A nanobody against a DUF1854 domain-containing protein

The binder covers a patch of loops and strands on a DUF1854 domain-containing protein from Paenibacillaceae, where exposed aromatic and other nonpolar side chains lie beside charged ones. Every structure here, and every gain, loss or tie, is a computed estimate rather than a measurement.

Target sequence: MSHNSNLVFMNRTQMYDVLLYHSREGYLKAVLDGEQMGRVKLVRCFPYSMPDRLISIRTADTGKELLLLPSLDHLQEESRSAAMLELEREYMIPRIERILSIRKKGPEWIWSVDTDYGPSTLHMSILHEGIHELADGRWIVTDDDGRRFELSNVDRMDKQSREQWGKIG

Starting nanobody: ELQLVESGGGLVQAGGSLTVSCAASGFTFSTYASGWSRQAPGKERELVAAITDAGLTAYADTVKGRFTISRDNAKNTLYLQMNSLKPEDTAMYYCAKGVDRRGIPREYWGQGTQVTVSG

Predicted starting complex, target first:
């Protein structure tokens, strides 16, 4: 018999004894079945196809999985609001609307882009480690500081953006 | 090359059992989640079961108690054991690799394996 840590239902209304809230310092904290778990983080298991389902609650320090939520709807209102705020902050990714330039300067690549949150300059020491294609043809671009940017529909972008993107693929 | 290849589908009588499997290459199933979905003709795709890297599982209500998801990390293979099959379980079954949020999220779904339950 294979080992399973927990068996939970999907698509059922079920109240877990789960309290999520932000501390005064802004950290998300959890109380599970009356026990304080300290600072936690939330992970979307399928962030693009099912962003509000299968949410993993993990300790922030070690990443130990504490609970798998089948859906945010299983949370009482106050906890659901805290979870949605935390997920929005963690998964907010600016979208690149225009690529002004991509150039190599010494050992690094420098991108100048316009995003839906304003212009940005990205520094990437290793280009292929910072650029990843998603299953649906979108791209995530991650700079050396860990900031993430979404690039989609490059074929429909302005001519300058397509030319700059063509330099790297 | 990231690939997910499902196998083990076929025709089975109602009340019977079947195991479908998904072999992965180009990555490991040690991400945050893997899972099975299914799609019957004319229907939307439905998540059936999921398992996290820590081994926590979740199931759709329609399959609870009948289906079991498991993962063999050494063989990099995901399984779905299906018992007490019903005609409404007839569908194309797809395995999926979920992603962690370390800035490089990728979701992959395989080509599927057909399960047909008669009777």
């Amino acid at each position: 018999m294979s080992h399973n840590s927990n068996l939970v239902f999907m698509n059922r209304t079920q109240m877990y004894d789960v309290l999520l809230y932000h501390s005064r310092e802004g950290y998300l904290k959890a109380v599970l079945d009356g026990e304080q778990m300290g600072r936690v983080k939330l992970v979307r298991c399928f962030p693009y196809s099912m962003p509000d389902r299968l949410i993993s609650i993990r300790t922030a320090d070690t990443g130990k999985e504490l609970l798998l939520l089948p859906s945010l709807d299983h949370l009482q209102e106050e906890s659901r609001s805290a979870a949605m705020l935390e997920l929005e902050r963690e998964y907010m990714i600016p979208r690149i609307e225009r690529i002004l330039s991509i150039r190599k300067k010494g050992p690094e690549w420098i991108w100048s882009v316009d995003t839906d949150y304003g212009p940005s300059t990205l520094h990437m020491s290793i280009l292929h480690e910072g650029i990843h294609e998603l299953a649906d043809g979108r791209w995530i671009v991650t700079d050396d500081d860990g900031r993430r940017f979404e690039l989609s529909n490059v074929d429909r972008m302005d001519k300058q953006s397509r030319e700059q993107w063509g330099k790297i693929g | 090359e990231l690939q997910l290849v499902e196998s083990g589908g076929g025709l089975v009588q109602a009340g019977g059992s079947l195991t479908v499997s998904c072999a992965a290459s180009g990555f490991t199933f040690s991400t945050y989640a893997s899972g099975w979905s299914r799609q019957a003709p004319g229907k939307e795709r439905e998540l059936v079961a999921a398992i996290t890297d820590a081994g926590l599982t979740a199931y759709a209500d329609t399959v609870k108690g009948r289906f079991t998801i498991s993962r063999d990390n050494a063989k990099n293979t995901l399984y779905l054991q299906m018992n007490s099959l019903k005609p409404e379980d007839t569908a194309m079954y797809y395995c999926a690799k979920g992603v962690d949020r370390r800035g490089i999220p990728r979701e992959y779904w395989g080509q599927g394996t057909q399960v047909t339950v008669s009777g």

Numbering runs sequentially along each chain, with no antibody scheme. At the start, the binder's CDR3 lies along the target loop from C45 to S49, its CDR2 faces target R58, E65 and L68, and its framework residue L47 rests on target M10, M50 and L54. Each trial edits the parent, the best design so far, and is compared with it.

Trial 1 changes R to L at position 101 and I to D at position 104, both in CDR3. With these edits, the predicted interaction is about as strong as before. Binder R101 only grazes the target, whereas L101, in a shifted pose, meets target Y91 and hydrogen-bonds through its backbone to target R148. Position 104 has no stable contact either way. The new contacts bring no clear benefit, and the parent stays.

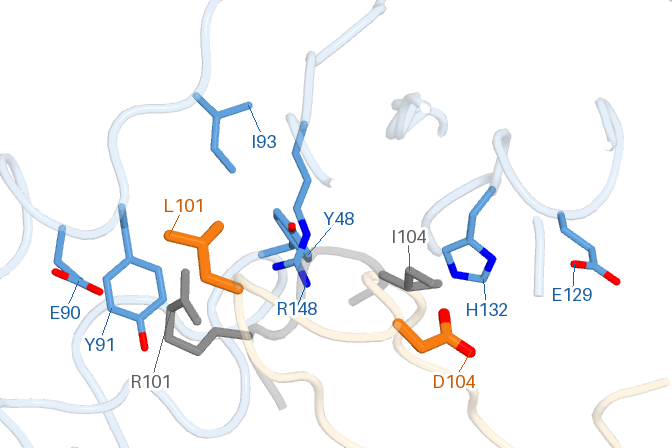
R to L at position 101 and I to D at position 104 near target Y91 and R148, with old side chains gray, new ones orange and target residues blue. Each close-up shows one of several predicted models, with close polar atoms joined by dashes; a bond that most other predictions lack is treated as absent in the text.

Trial 2 changes L to Y at position 56 and A to Y at position 58, in CDR2. For this variant, predicted binding improves. Binder Y56 keeps the leucine's contacts with target E65 and L68 and adds a hydrogen bond to the backbone of target L66. Where binder A58 touches target M10, Y58 lies against target L54 and P70 and hydrogen-bonds to target R53. Tyrosine's ring and hydroxyl plausibly suit this mixed surface, although the pose shifts and neither edit is tested alone. Both are carried forward.

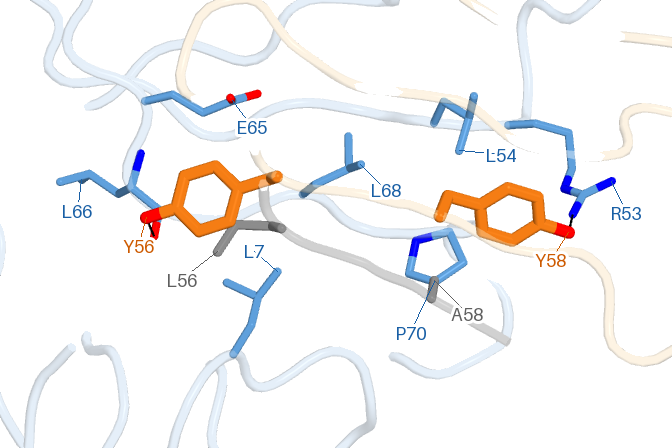
L to Y at position 56 and A to Y at position 58, with target R53, L54, E65, L66, L68 and P70.

Trial 3 changes P to G at position 105 and E to R at position 107, in CDR3. The binder is predicted to be far looser than the parent. In the parent, P105 sits against target P47, Y91 and R148, while E107 hydrogen-bonds to the target backbone at Y48 and S49 and to the S49 side chain. The variant cannot be placed reliably, so its contacts are unknown. Glycine may loosen the loop, and arginine cannot accept hydrogen bonds as glutamate does. Neither edit is kept.

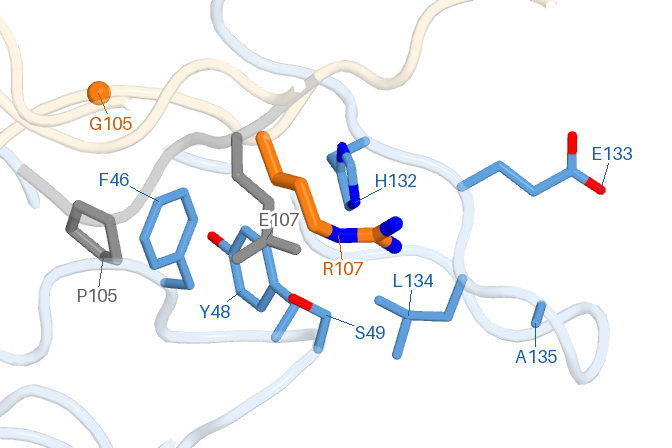
P to G at position 105 and E to R at position 107, laid onto the parent's pose beside target F46, Y48 and S49.

Trial 4 changes Y to I at position 32, in CDR1. The predicted outcome is a gain of affinity. The tyrosine has no lasting contact, but isoleucine settles against target V43 and C45, a reasonable match for a branched hydrocarbon. The pose also moves: binder R101 gains a salt bridge to target E129, and binder V99 loses its backbone bond to target C45. The benefit may therefore come partly from the rearrangement. This variant becomes the parent.

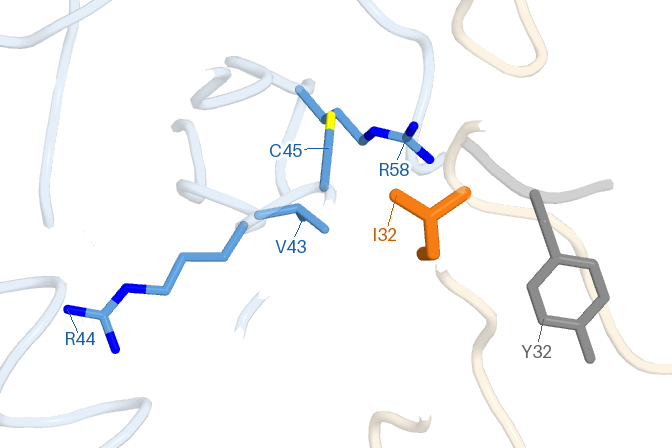
Y to I at position 32 beside target V43 and C45, with the old binder laid onto the new pose.

Trial 5 changes A to G at position 54, in CDR2, and G to S at position 98, in CDR3. These edits leave the modelled strength of the interaction essentially undisturbed. Binder G54 swaps packing against target E65 for a backbone hydrogen bond to it. Binder S98, where glycine hardly reaches, bonds to the backbone of target C45 and touches F46. Binder I32 loses target V43, so gains and losses may cancel. The parent stays.

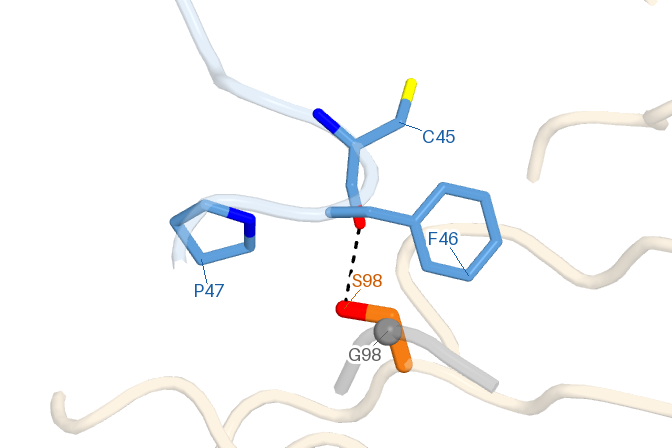
G to S at position 98, with target C45, F46 and P47.

Trial 6 changes E to H at position 107. For this variant, predicted binding deteriorates. Histidine still touches target S49, but the glutamate's hydrogen bonds and its packing against target F46 and Y48 are gone, and the pose shifts. A carboxylate can accept bonds from backbone amides and a hydroxyl at once, which is probably why it suits this loop. Binder E107 is retained.

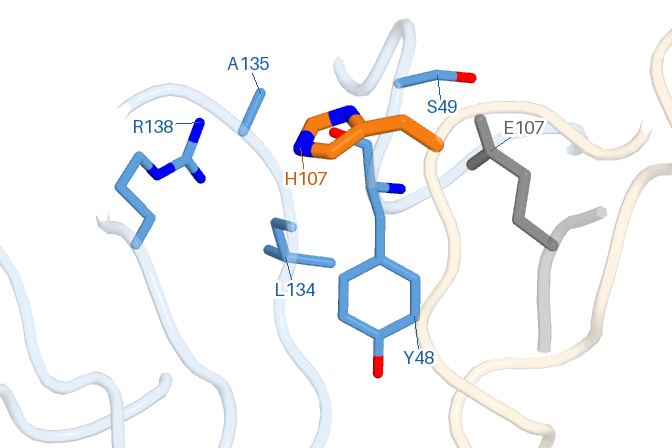
E to H at position 107 beside target Y48 and S49, with the old binder laid onto the new pose.

Trial 7 changes G to A at position 35, in CDR1, and Y to F at position 108, in CDR3. The binder's expected affinity is on par with the parent's. The added methyl of binder A35 reaches target F46, and binder F108 rests on target H132 just as tyrosine does, suggesting that the hydroxyl is dispensable. Elsewhere, binder D53 loses its salt bridge to target R58. The parent stays.

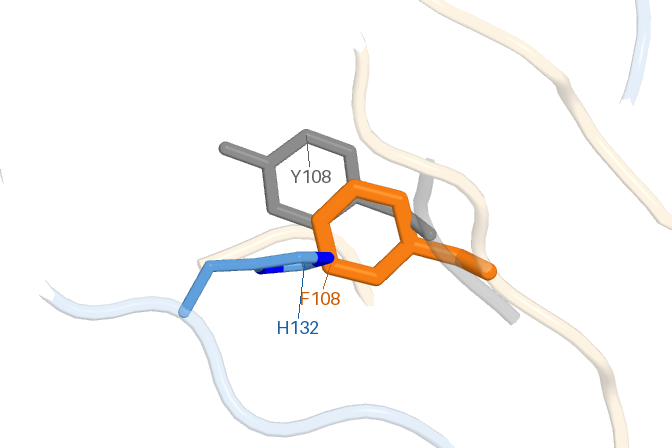
Y to F at position 108, with target H132.

Trial 8 changes T to K at position 52, in CDR2, and P to E at position 105. The predicted outcome is a large loss of affinity. Lysine replaces the threonine's hydrogen bond to target E65 with a salt bridge, but brings positive charge close to target R58. Binder E105 gives up the proline's contacts with target P47, Y48 and R148, and the pose moves. Either edit could be responsible, and both are dropped.

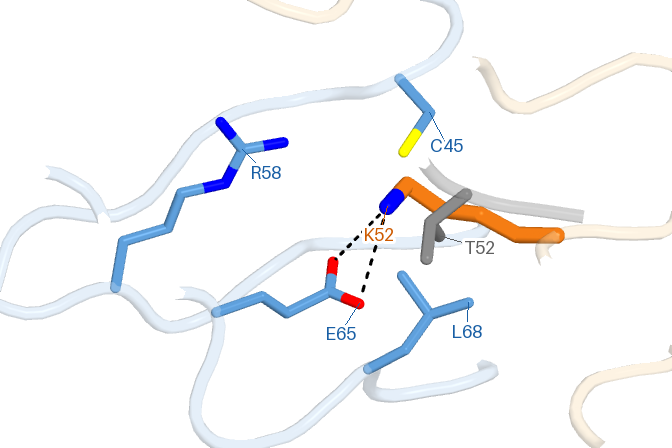
T to K at position 52, with target C45, R58, E65 and L68.

Trial 9 changes R to Q at position 102 and Y to N at position 108, in CDR3. Due to these edits, the modelled interaction is severely undermined. Binder R102 only brushes target E129, and Q102 finds no steady partner. Binder N108 largely loses the ring's contact with target H132, while in the altered pose binder I32 leaves target V43 and C45. An aromatic ring at 108 may help seat the binder, but the paired edit prevents a firm assignment. The parent stays.

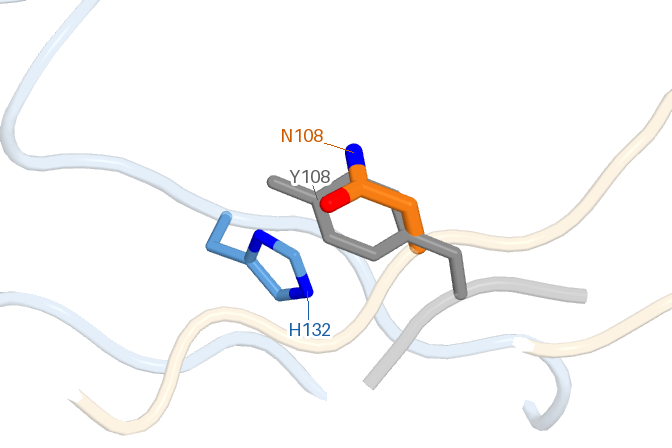
Y to N at position 108, with target H132.

Trial 10 changes T to F at position 52. For this variant, computed binding deteriorates sharply. Phenylalanine contacts target C45, L54 and L68, but forfeits the threonine's hydrogen bond and packing with target E65. Nearby, binder Y56 loses packing against target L66, and binder Y58 against target P70. The ring seems both to crowd its neighbors and to deprive the target's carboxylate of a partner. The edit is dropped.

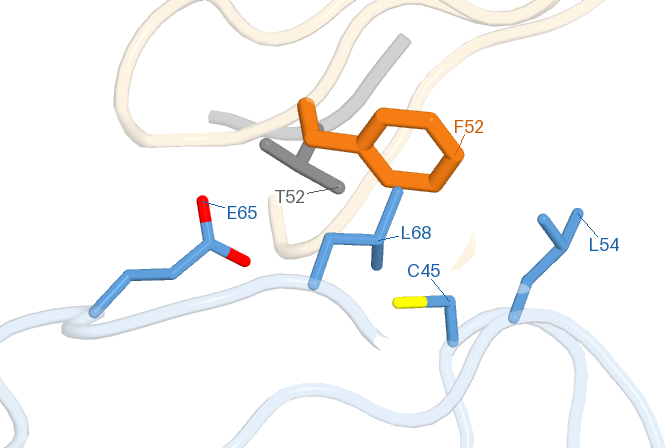
T to F at position 52, with target C45, L54, E65 and L68.

Trial 11 changes Y to A at position 58 and R to Y at position 106, in CDR2 and CDR3 respectively. The binder is expected to be much looser than the parent. Alanine is too short to keep the tyrosine's bond to target R53 or its fit against target L54 and P70. Binder Y106 still meets target H132 but lacks the arginine's bond to the backbone of target E129. The pose shifts, and both losses may matter. Neither edit is kept.

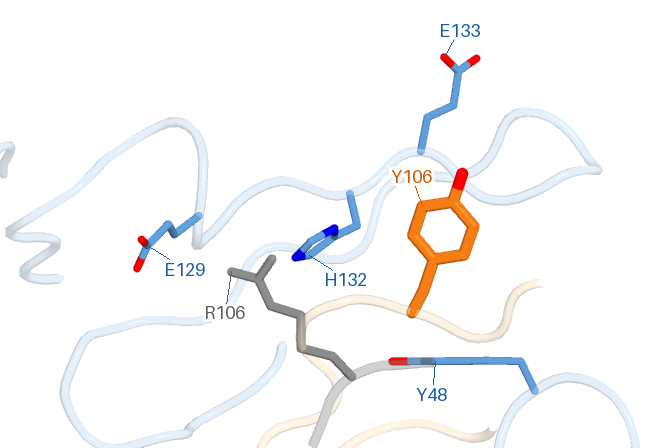
R to Y at position 106, with target Y48, E129 and H132.

Trial 12 changes I to S at position 32, Y to S at position 56, R to Y at position 101 and R to S at position 106. The predicted outcome is a gain of affinity. Binder S56 covers less than the tyrosine, but hydrogen-bonds to target E65 and still touches L68. Binder S32 loses target V43 and C45, Y101 loses the salt bridge to target E129, and S106 leaves target E129 and H132. In the new pose, binder V99 packs against target V43 and C45 and regains its backbone bond to C45. With so much lost, the contacts do not readily explain the gain. All four edits are carried forward.

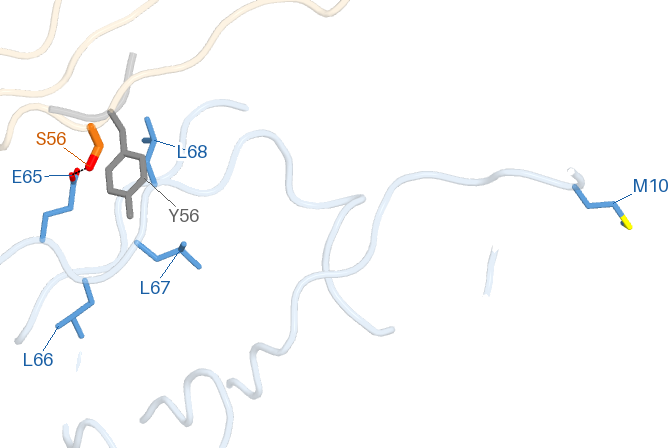
Y to S at position 56, with target M10, E65, L66, L67 and L68.

Trial 13 changes T to V at position 52 and I to K at position 104. Due to these edits, the predicted interaction is greatly weakened. Valine has threonine's shape without its hydroxyl, and it keeps target L68 but loses E65. Binder K104 loses the contact that isoleucine makes with target H132 in this parent. The missing hydroxyl is a plausible cause, though it is not isolated here. The parent stays.

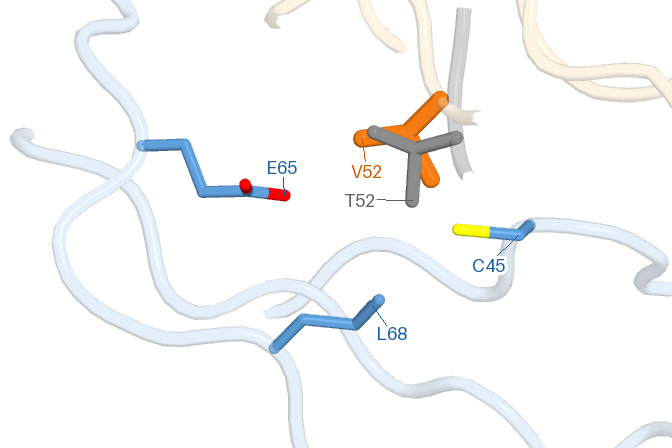
T to V at position 52, with target C45, E65 and L68.

Trial 14 changes T to K at position 52, this time alone. For this variant, predicted binding deteriorates greatly. Lysine again forms a salt bridge with target E65 close to the like charge of target R58, and it trades the threonine's packing on target E65 and L68 for C45. Binder A54 and S56 lose packing too. Repulsion and extra length probably outweigh the salt bridge, and the edit is dropped.

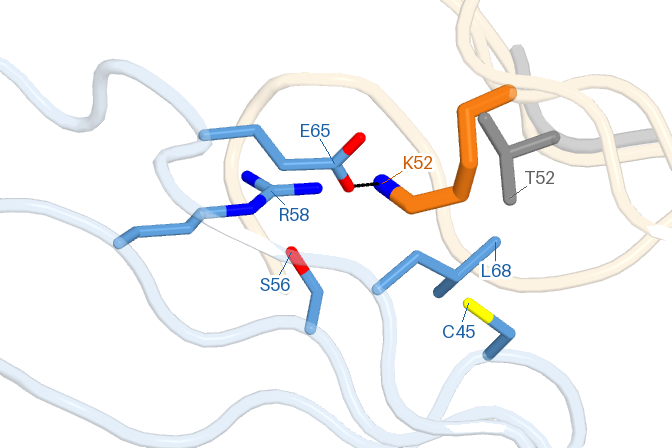
T to K at position 52, with target C45, S56, R58, E65 and L68.

Trial 15 changes S to M at position 34, in CDR1, along with T to I at position 52, V to L at position 99 and S to L at position 106. The binder is modelled as far looser than the parent. Position 34 stays at the fringe of target F46. Binder L99 keeps the backbone bond to target C45 but moves its side chain to target P47 and Y91, which binder P105 loses. Binder L106 reaches target H132, and binder I52 touches target E65 without a hydrogen bond. That missing bond and the displaced proline are both suspects. No edit is kept.

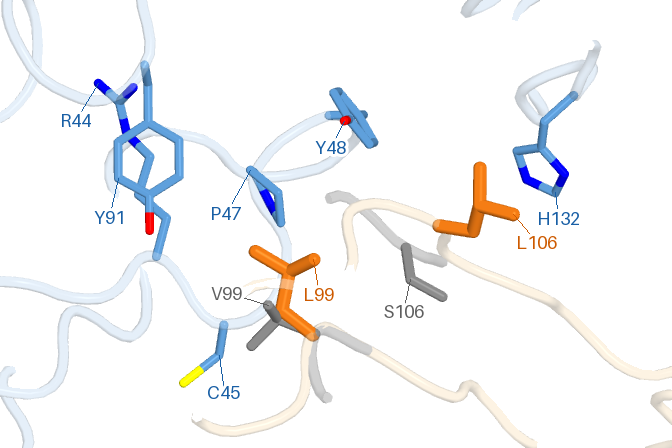
V to L at position 99 and S to L at position 106 near target C45, P47, Y91 and H132, with the old binder laid onto the new pose.

Trial 16 changes T to S at position 52 and G to S at position 98. The predicted outcome is a loss of affinity. Binder S52 preserves the hydrogen bond to target E65 but not the packing against E65 and L68. Binder S98 bonds to the backbone of target C45, while binder V99 loses its hold there. The drop is milder than in the other variants at 52, consistent with a useful hydroxyl, but either edit may cause it. The parent stays.

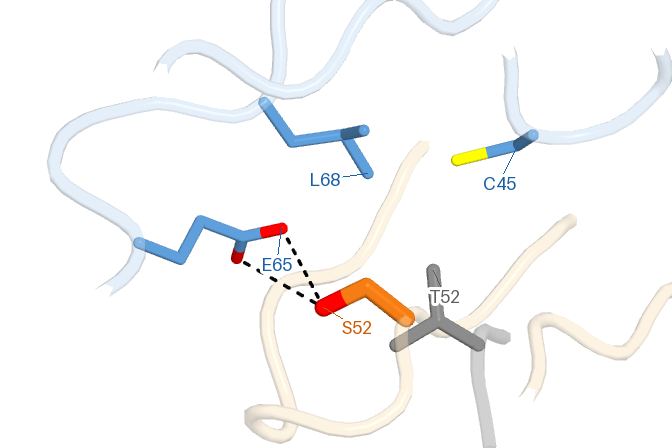
T to S at position 52, with target C45, E65 and L68.

Trial 17 changes T to I at position 52, T to H at position 57 and Y to R at position 58, all in CDR2, plus G to A at position 98. Due to these edits, the computed interaction is strongly undermined. Binder I52 again lacks the bond to target E65. Binder R58 keeps target L54 and reaches target F9 and L68, but loses target R53 and P70. Binder positions 57 and 98 make little contact before or after. The pose shifts, no single cause can be separated, and the edits are dropped.

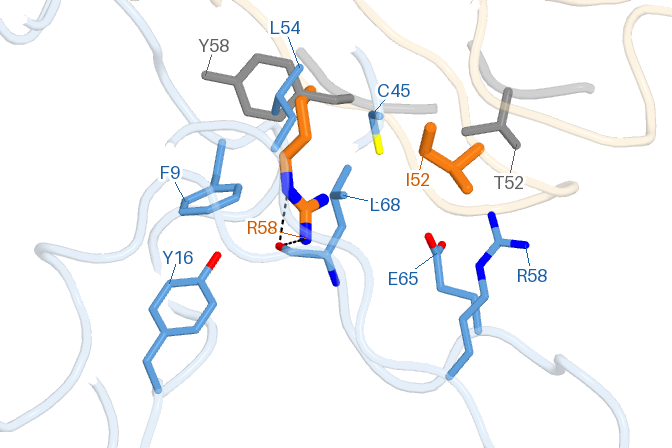
Y to R at position 58 and T to I at position 52, with target F9, C45, L54, E65 and L68.

Trial 18 changes P to F at position 105 and E to V at position 107. For this variant, predicted binding falls steeply. Binder F105 lies on target P47 and Y48 but gives up the proline's contacts with target Y91 and R148. Binder V107 scarcely reaches the target loop, and its side chain cannot hydrogen-bond. The pose moves as well. The result fits the cost of replacing glutamate in trial 6, though the edit at 105 may add to it. The parent stays.

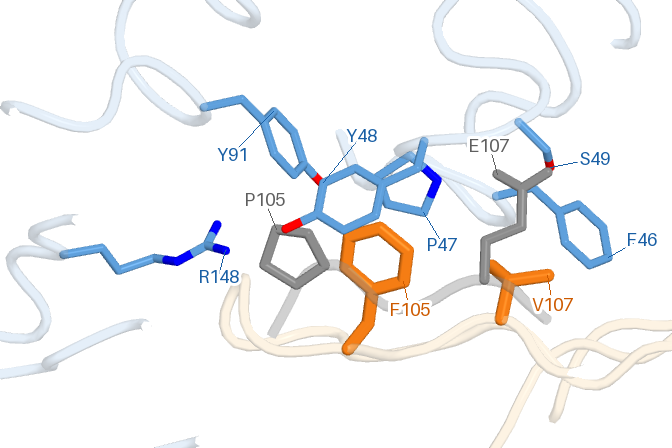
P to F at position 105 and E to V at position 107, with target F46, P47, Y48, S49, Y91 and R148.

The best design overall comes from trial 12. It differs from the start in carrying S32, S56, Y58, Y101 and S106, has a confidently modelled interface, and is predicted to bind far better.

Final sequence: ELQLVESGGGLVQAGGSLTVSCAASGFTFSTSASGWSRQAPGKERELVAAITDAGSTYYADTVKGRFTISRDNAKNTLYLQMNSLKPEDTAMYYCAKGVDYRGIPSEYWGQGTQVTVSG

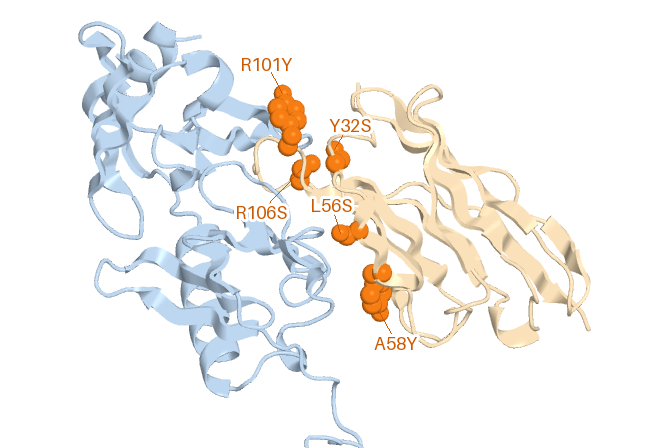
The whole final complex, with the target pale blue, the binder pale orange and the side chains that differ from the start as orange spheres.

The predictions favor a binder that combines well-placed hydrogen bonds with close nonpolar packing. The clearest preferences are threonine at binder position 52, which bonds to target E65 while fitting against L68, and glutamate at 107, which grips the target loop at Y48 and S49. Grouped edits give more tentative support to tyrosine at 58 against target R53, L54 and P70, proline at 105 against target P47, Y91 and R148, and an aromatic ring at 108. In the best design, binder S56 also bonds to target E65, and binder V99 covers target V43 and C45, a patch that binder I32 covers in another pose.

The predictions disfavor bulky or positively charged side chains at binder position 52, and every variant with a purely nonpolar one there also fares much worse. They likewise argue against removing the carboxylate at 107. An added salt bridge or a larger ring is no sure gain when it displaces a side chain that already fits.